Side-chain changes in a nanobody against a Lactobacillaceae helix-turn-helix protein

A binder at this site has two kinds of surface to match: helices that present aliphatic and aromatic side chains, and neighbouring helix ends and loops that expose backbone and polar groups. Covering the first sheds water favorably, whereas covering the second usually pays only if hydrogen bonds to water are replaced. The target is a helix-turn-helix domain-containing protein from Lactobacillaceae, and the binder is a nanobody. All structures and binding effects described here come from computation, not experiment.

Target sequence: MSDLGNKKIMAENIQRLMDSHGISRRKLATDLGFSYTTLSAWLQGETYPRIDKIEMMANYFGVSKADLVERPHKENKVAETIAAHIDDDTPEEERQQIINFIENLKKARK

Starting nanobody: QVKLEESGGGLVQAGGSLRLSCAASGRGIRIYLMGWFRQTPGKERELVAAIDWIYGETHYADSVKGRFTISRDNAKSTVYLQMNSLKPEDTAVYYCAAIINPPLRVYWGPGTQVTVSS

Predicted structure:
Amino acid sequence: MSDLGNKKIMAENIQRLMDSHGISRRKLATDLGFSYTTLSAWLQGETYPRIDKIEMMANYFGVSKADLVERPHKENKVAETIAAHIDDDTPEEERQQIINFIENLKKARK
Amino acid sequence: QVKLEESGGGLVQAGGSLRLSCAASGRGIRIYLMGWFRQTPGKERELVAAIDWIYGETHYADSVKGRFTISRDNAKSTVYLQMNSLKPEDTAVYYCAAIINPPLRVYWGPGTQVTVSS
Repeated sequence: MSDLGNKKIMAENIQRLMDSHGISRRKLATDLGFSYTTLSAWLQGETYPRIDKIEMMANYFGVSKADLVERPHKENKVAETIAAHIDDDTPEEERQQIINFIENLKKARK
Repeated sequence: QVKLEESGGGLVQAGGSLRLSCAASGRGIRIYLMGWFRQTPGKERELVAAIDWIYGETHYADSVKGRFTISRDNAKSTVYLQMNSLKPEDTAVYYCAAIINPPLRVYWGPGTQVTVSS
């Protein structure tokens, strides 16, 4: 039913986010204060991070906890992540530009 | 703070190729979406191509699919647009565009002219 707690999904998601930002294992460990050994175990699918570590990584990468814990869905996944970061303090003009970009993305083909 | 630096563009004959580059810079930035729009006088900007930075998927306008290829260098926070088999209809100002946080905004490059002569 759910991908929650799946060590391999978590490992794959952490690695993908590191790759997307050009972040080495050492830099991630250093920036967030993780031991290198602990982070390596997560990336190898040997252990699963506790929820506070998941929150730290989500904030570091600017994504949601769902982007770490769940299997990625193929369709327009980034739109959900962006929408989750729009808040009440986002100026209306900036919000509209974001929505317009996302709508154009949805019309475009792979 | 957040800056997009574009390069490439220029004048090329139909059938030719150009490569555009755009680098995002800034401390602690998180890129969600990065790509290119283009605009001709009197018309609205249209999406050309974009990369989903989180999941790596590419997207293309129908008019350029098969001719243009978007790619990235994650370590340099840079997106590239390889434009092959260029047509006079591709003549436009090409704008790098990105959704980046913080603050969460659409950021635009200054634009670069691409002119395709027949």

Residues are numbered sequentially along each chain, not by an antibody scheme. In the starting model, CDR1 lies near target Gly62 and Ile82, CDR2 reaches target Arg16, Ser20 and Asp67, and CDR3 and the framework cover the helix bearing target Ile98 and Phe101. Each round changes the template, meaning the best nanobody so far, and is compared with it.

In round 1, Ala50→Asn + Leu104→Asn + Arg105→Lys ranks far lower. In the template, CDR3 Leu104 rests against target His85, Ile86 and Ile98, binder Arg105 meets target Pro91 and Glu94, and CDR2 Ala50 grazes target Phe101 and Leu105. The variant cannot be placed reliably, but two polar amides beside nonpolar surface are a plausible cost.

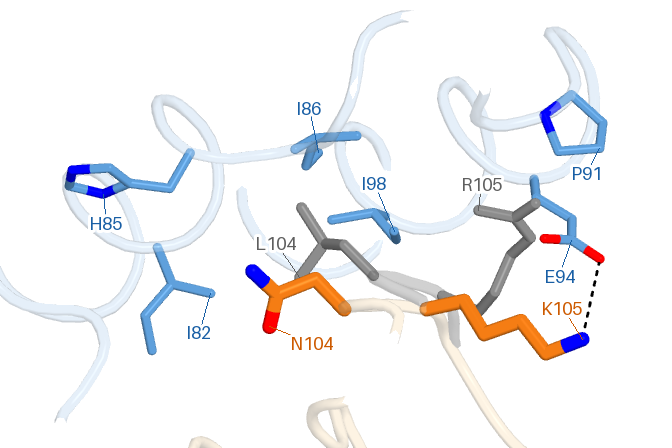
Leu104→Asn and Arg105→Lys, with old side chains in gray and new ones in orange, near target Ile82, His85, Ile86, Glu94 and Ile98 in blue. Here and below, any dashes link polar atoms that lie close in one sampled model; the text counts only contacts that most of the models share.

Round 2, Tyr55→Asp + Glu57→Tyr + Arg105→Val, is predicted to be severely damaging. CDR2 Tyr55 lies against target Arg16, Pro72 and Lys77 and hydrogen-bonds to target Asp67, while binder Glu57 is peripheral. No dependable complex emerges. Aspartate would remove the ring and bring like charges together, though the other changes may contribute.

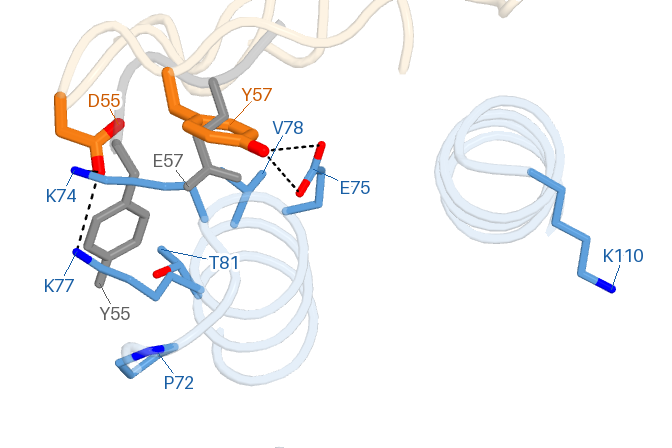
Tyr55→Asp and Glu57→Tyr with target Pro72, Lys74, Lys77 and Lys110.

His59→Arg, in round 3, ranks about level and is not kept. This CDR2 histidine touches only target Leu105, whereas arginine extends to target Ala108, Arg109 and Lys110 and adds hydrogen bonds to the backbone. Binder Asp62 also gains a salt bridge to target Arg109, while binder Ile99 leaves target Ile98. Polar bonds at this edge may do little more than replace bonds to water.

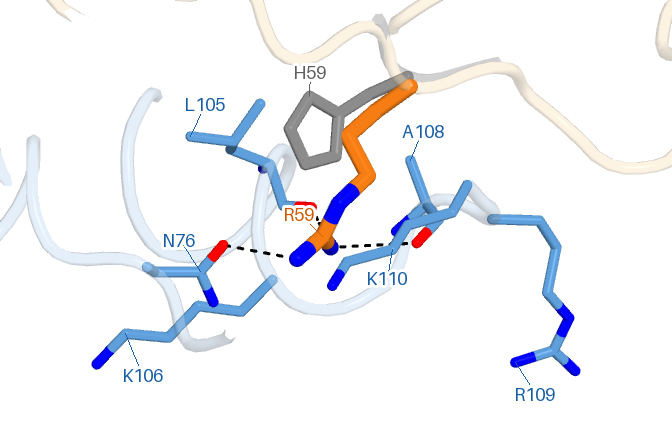
His59→Arg with target Leu105, Ala108, Arg109 and Lys110.

Round 4 tries Ala50→Val + Ile54→Asn + Leu104→Phe, which ranks much lower. CDR2 Ile54 normally sits among target Leu17, Val63 and Val78, a nonpolar setting ill suited to an amide. The other two changes add bulk near the target helices. Without a credible bound structure, polarity and crowding both remain possible causes.

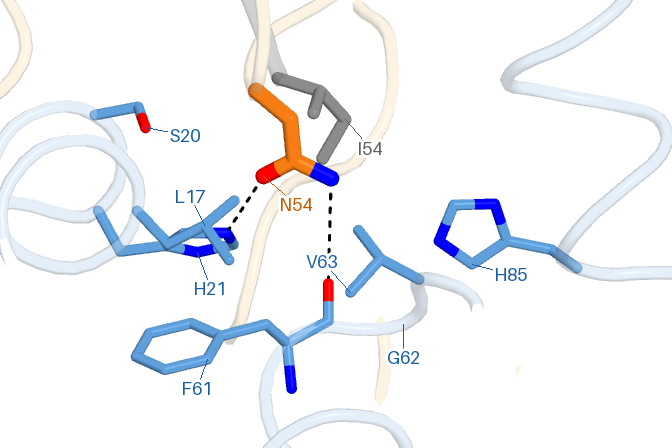
Ile54→Asn with target Leu17, Ser20, His21 and Val63.

In round 5, His59→Ile is predicted to be tolerated, without gain, so the template stands. Isoleucine keeps the contact with target Leu105 and adds target Ala108 and Arg109, while binder Lys65 loses its hydrogen bond to the backbone of target Lys110. Nonpolar coverage of this edge appears no more useful than arginine's.

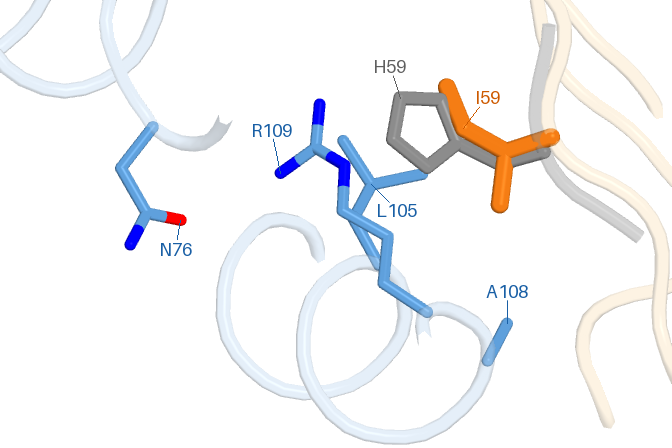
His59→Ile with target Leu105, Ala108 and Arg109.

His59→Glu + Leu104→His ranks far below the template in round 6. The variant's position on the target is uncertain. Since binder position 59 has accepted two unlike residues, suspicion falls on a polar imidazole facing target Ile86 and Ile98, although glutamate is not tested alone.

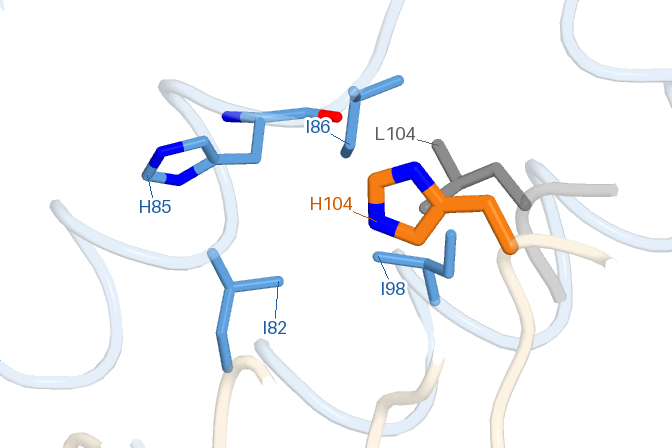
Leu104→His with target Ile82, His85, Ile86 and Ile98.

Round 7 makes the single change Leu33→Arg, predicted to be highly damaging. CDR1 Leu33 lies on target Phe101 and Leu105, and the variant yields no trustworthy complex. A long, charged side chain here would probably shed its water without finding a compensating partner.

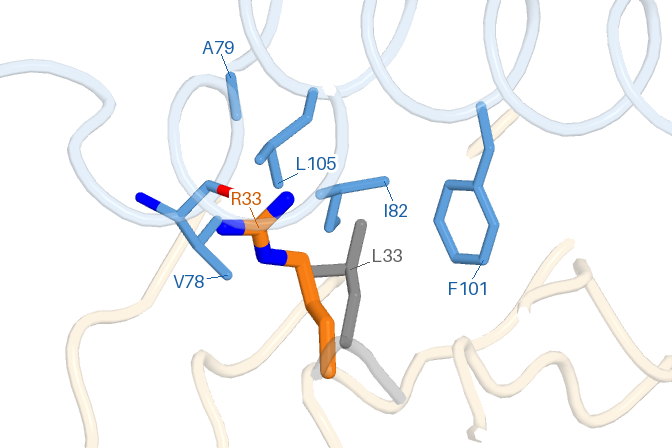
Leu33→Arg, laid onto the template's pose, with target Val78, Ile82, Phe101 and Leu105.

In round 8, Asp52→Thr + Glu57→Ile + Ala98→Val ranks far lower. In the template, CDR2 Asp52 touches target Val78, binder Glu57 skims target Lys74 and Lys110, and CDR3 Ala98 hardly reaches target Phe101. These modest contacts do not explain so large a loss, and the variant has no reliable model to inspect.

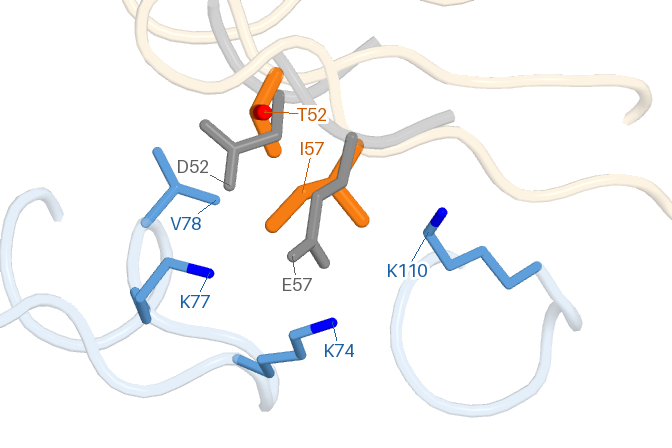
Glu57→Ile and Asp52→Thr, laid onto the template's pose, with target Lys74, Lys77, Val78 and Lys110.

Round 9, Ala50→Gly + Tyr55→Asp + His59→Tyr, ranks lower. The aspartate holds none of the old tyrosine's contacts, the glycine only brushes target Leu105, and the new tyrosine lies on target Leu105 and Ala108. Hydrogen bonds also disappear between binder Trp53 and target Ser20, and between binder Tyr32 and target Gly62. Losing the ring at binder position 55 may loosen CDR2, but its effect is not isolated.

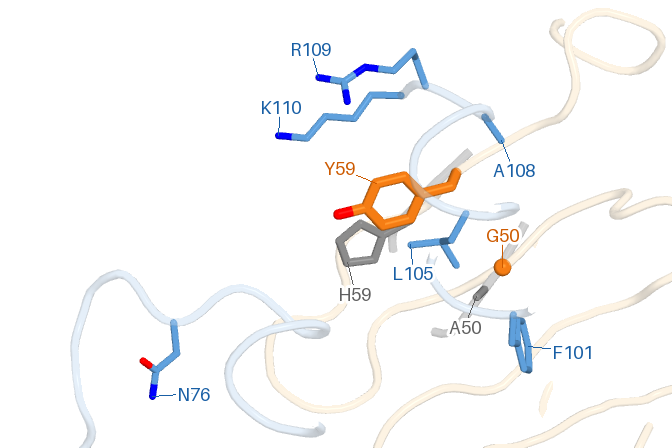
His59→Tyr and Ala50→Gly with target Phe101, Leu105 and Ala108.

Leu33→Ile leaves the ranking essentially unchanged in round 10 and is not adopted. Isoleucine retains target Phe101 and Leu105 and also reaches target Val78 and Ile82. The contrast with arginine suggests that nonpolar character at this size matters more than branching.

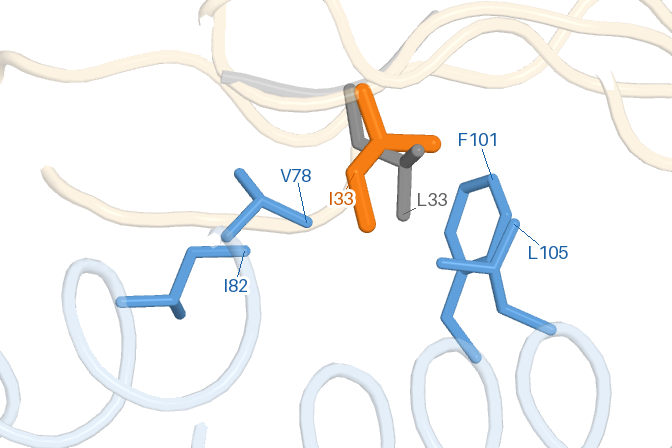
Leu33→Ile with target Val78, Ile82, Phe101 and Leu105.

For round 11, Arg30→Ser + Leu33→Phe + Ala97→Asp is predicted to be very damaging. CDR1 Arg30 ordinarily hydrogen-bonds to the backbone of target Asn59, and binder Leu33 and Ala97 both meet target Phe101. No convincing arrangement is found for the variant. A carboxylate and a bulkier neighbour beside that ring could each be costly, as could the shorter reach of serine.

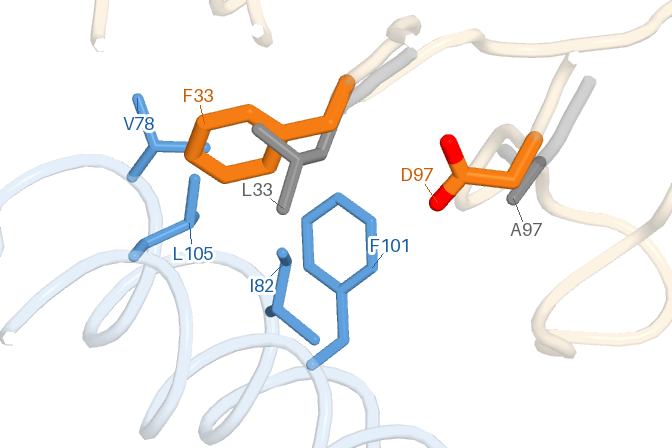
Leu33→Phe and Ala97→Asp with target Val78, Ile82, Phe101 and Leu105.

In round 12, Ile31→Tyr + Ile99→Met ranks on a par with the template, which stays. CDR1 Ile31 has no lasting target contact, while its replacement makes a backbone hydrogen bond to target His21. In CDR3, methionine covers target Ile82, Ile98 and Phe101 just as isoleucine does, consistent with a conservative hydrophobic exchange.

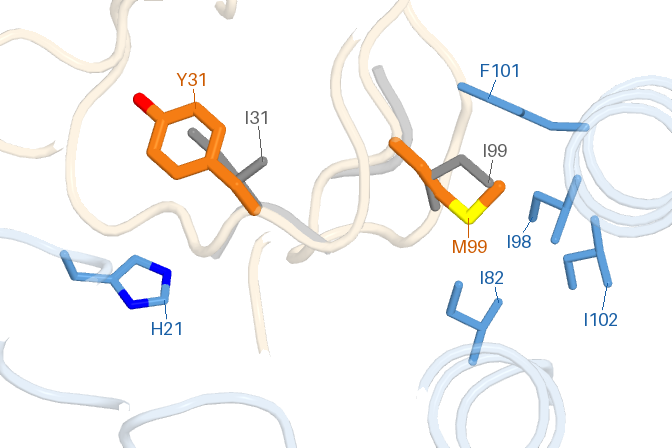
Ile99→Met and Ile31→Tyr with target His21, Ile82, Ile98 and Phe101.

Round 13, Arg30→Met + Tyr32→Asn + Thr58→Val, ranks higher and becomes the template. Methionine trades arginine's contacts with target Asn59, Phe61 and Gly62 for target His21, Ile23 and Tyr60, whose rings and aliphatic chain suit a flexible nonpolar partner. Asparagine preserves tyrosine's hydrogen bond to the target Gly62 backbone and its contact with target Ile82. Valine, in CDR2, gives up faint contacts with target Arg109 and Lys110. CDR1 may fit more comfortably, but no single change can take the credit.

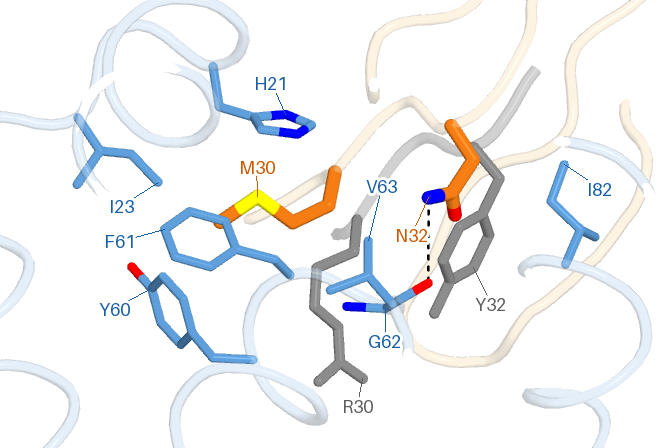
Arg30→Met and Tyr32→Asn with target His21, Ile23, Tyr60, Gly62 and Ile82.

Leu33→Ala + Asn101→His + Arg105→Leu ranks far lower in round 14. Alanine still touches target Ile82 but loses target Phe101 and Leu105. In CDR3, histidine replaces marginal contacts with hydrogen bonds to the backbone of target Asn59 and Tyr60, and leucine stays against target Glu94. The hydrophobic gap left by alanine is a likely cause, though unproven.

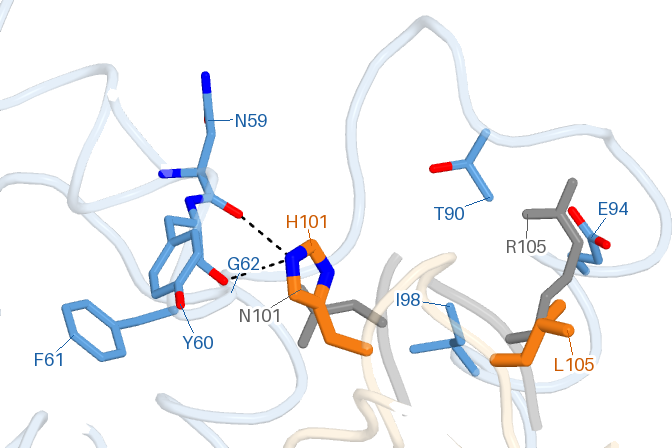
Asn101→His and Arg105→Leu with target Asn59, Tyr60, Gly62 and Glu94.

In round 15, Ala50→Met alone is predicted to be strongly damaging. Where alanine scarcely meets target Leu105, methionine presses on both target Phe101 and Leu105. However, binder Leu33 loses target Leu105, and framework Leu47 loses target Asn104. The larger side chain seems to wedge apart surfaces that already fit.

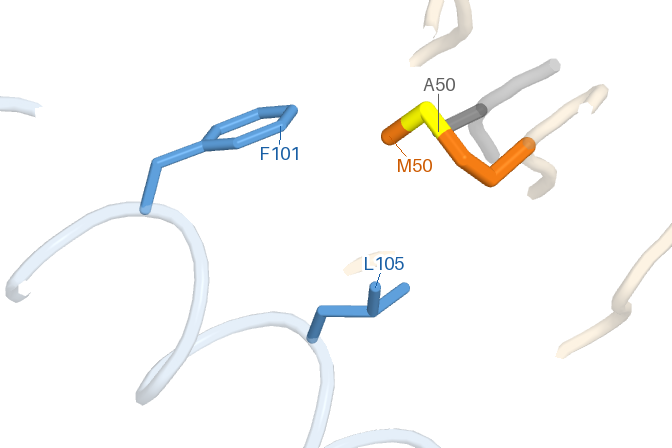
Ala50→Met with target Phe101 and Leu105.

Round 16, Met30→Arg + Asn32→Leu, is predicted to be advantageous and is carried forward. The restored arginine lies along target His21, Tyr60 and Phe61 and hydrogen-bonds to the backbone of target Tyr60. Leucine keeps target Ile82 but lacks asparagine's bond to target Gly62, which therefore appears dispensable. An aliphatic partner may suit that isoleucine better, although the two changes are not separated.

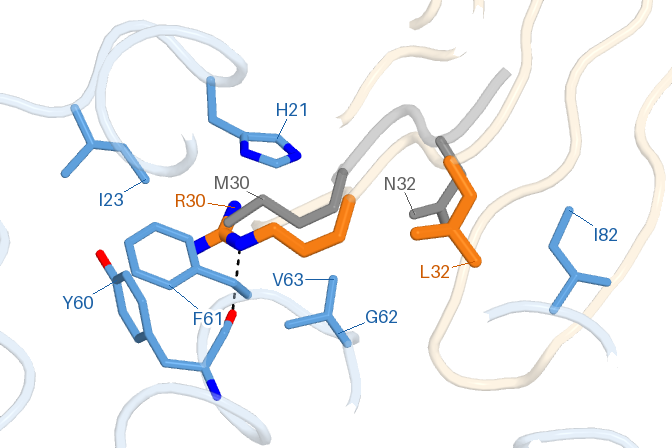
Met30→Arg and Asn32→Leu with target His21, Tyr60, Phe61, Gly62 and Ile82.

Asn101→Trp, in round 17, ranks higher and enters the template. Before the change, this CDR3 asparagine hydrogen-bonds to target His85 and the target Gly62 backbone. Tryptophan instead lies against target Asn59, Gly62 and His85 and bonds to the backbone of target Asn59. The gain belongs to this one change, plausibly because indole combines a broad packing face with a hydrogen-bond donor.

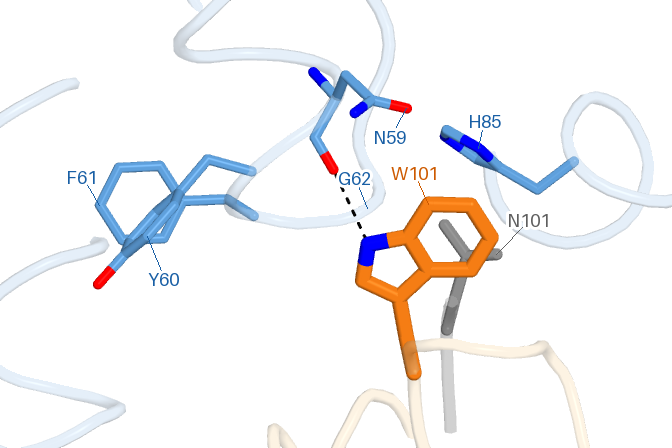
Asn101→Trp with target Asn59, Gly62 and His85.

In round 18, Tyr55→Gln + His59→Asn ranks much lower. The tyrosine spans target Arg16, Asp67, Pro72 and Asn76, whereas glutamine retains only the proline and makes no hydrogen bond to the aspartate. The new asparagine keeps target Leu105 but not Arg109, and binder Glu57 loses a hydrogen bond to target Asn76. Given the earlier tolerance at binder position 59, the missing tyrosine is the likelier cause.

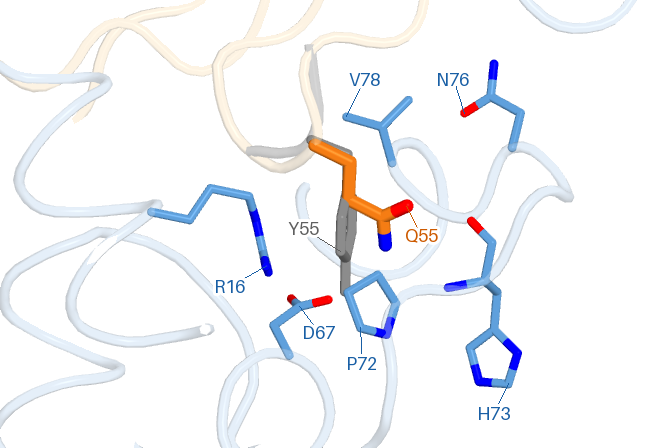
Tyr55→Gln with target Arg16, Asp67, Pro72 and Asn76.

The best design is that of round 17, which ranks far higher than the start and has a confidently predicted interface. With binder Arg30 restored, its net changes are Tyr32→Leu + Thr58→Val + Asn101→Trp.

Final nanobody: QVKLEESGGGLVQAGGSLRLSCAASGRGIRILLMGWFRQTPGKERELVAAIDWIYGEVHYADSVKGRFTISRDNAKSTVYLQMNSLKPEDTAVYYCAAIIWPPLRVYWGPGTQVTVSS

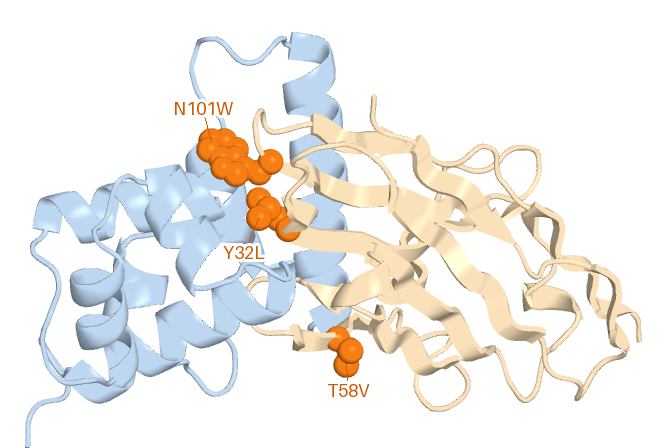
The final complex, with the target in pale blue, the binder in pale orange and side chains that differ from the start as orange spheres.

The predictions favor closely fitted nonpolar side chains over target Ile82, Ile86, Ile98, Phe101 and Leu105. On the binder, this means leucine or isoleucine at 33, isoleucine or perhaps methionine at 99, and a small alanine at 50. Combined changes also support leucine at 32 and 104 and alanine at 97. Toward the target's loops and helix ends, the models favor aromatic residues that both pack and hydrogen-bond: binder Trp101 beside target Asn59 and His85 and, on less direct evidence, binder Tyr55 beside target Asp67. Binder Arg30, Trp53 and Ile54 complete that side of the modelled interface, while the role of binder Val58 is unresolved.

The predictions argue most directly against arginine at binder position 33 and methionine's bulk at 50, and more tentatively against shrinking 33, removing the ring at 55, or placing polar groups at 54, 97 or 104. Extra contacts from binder position 59 bring no predicted benefit, so matching the size and polarity of the target surface appears to count for more than simply touching more of it.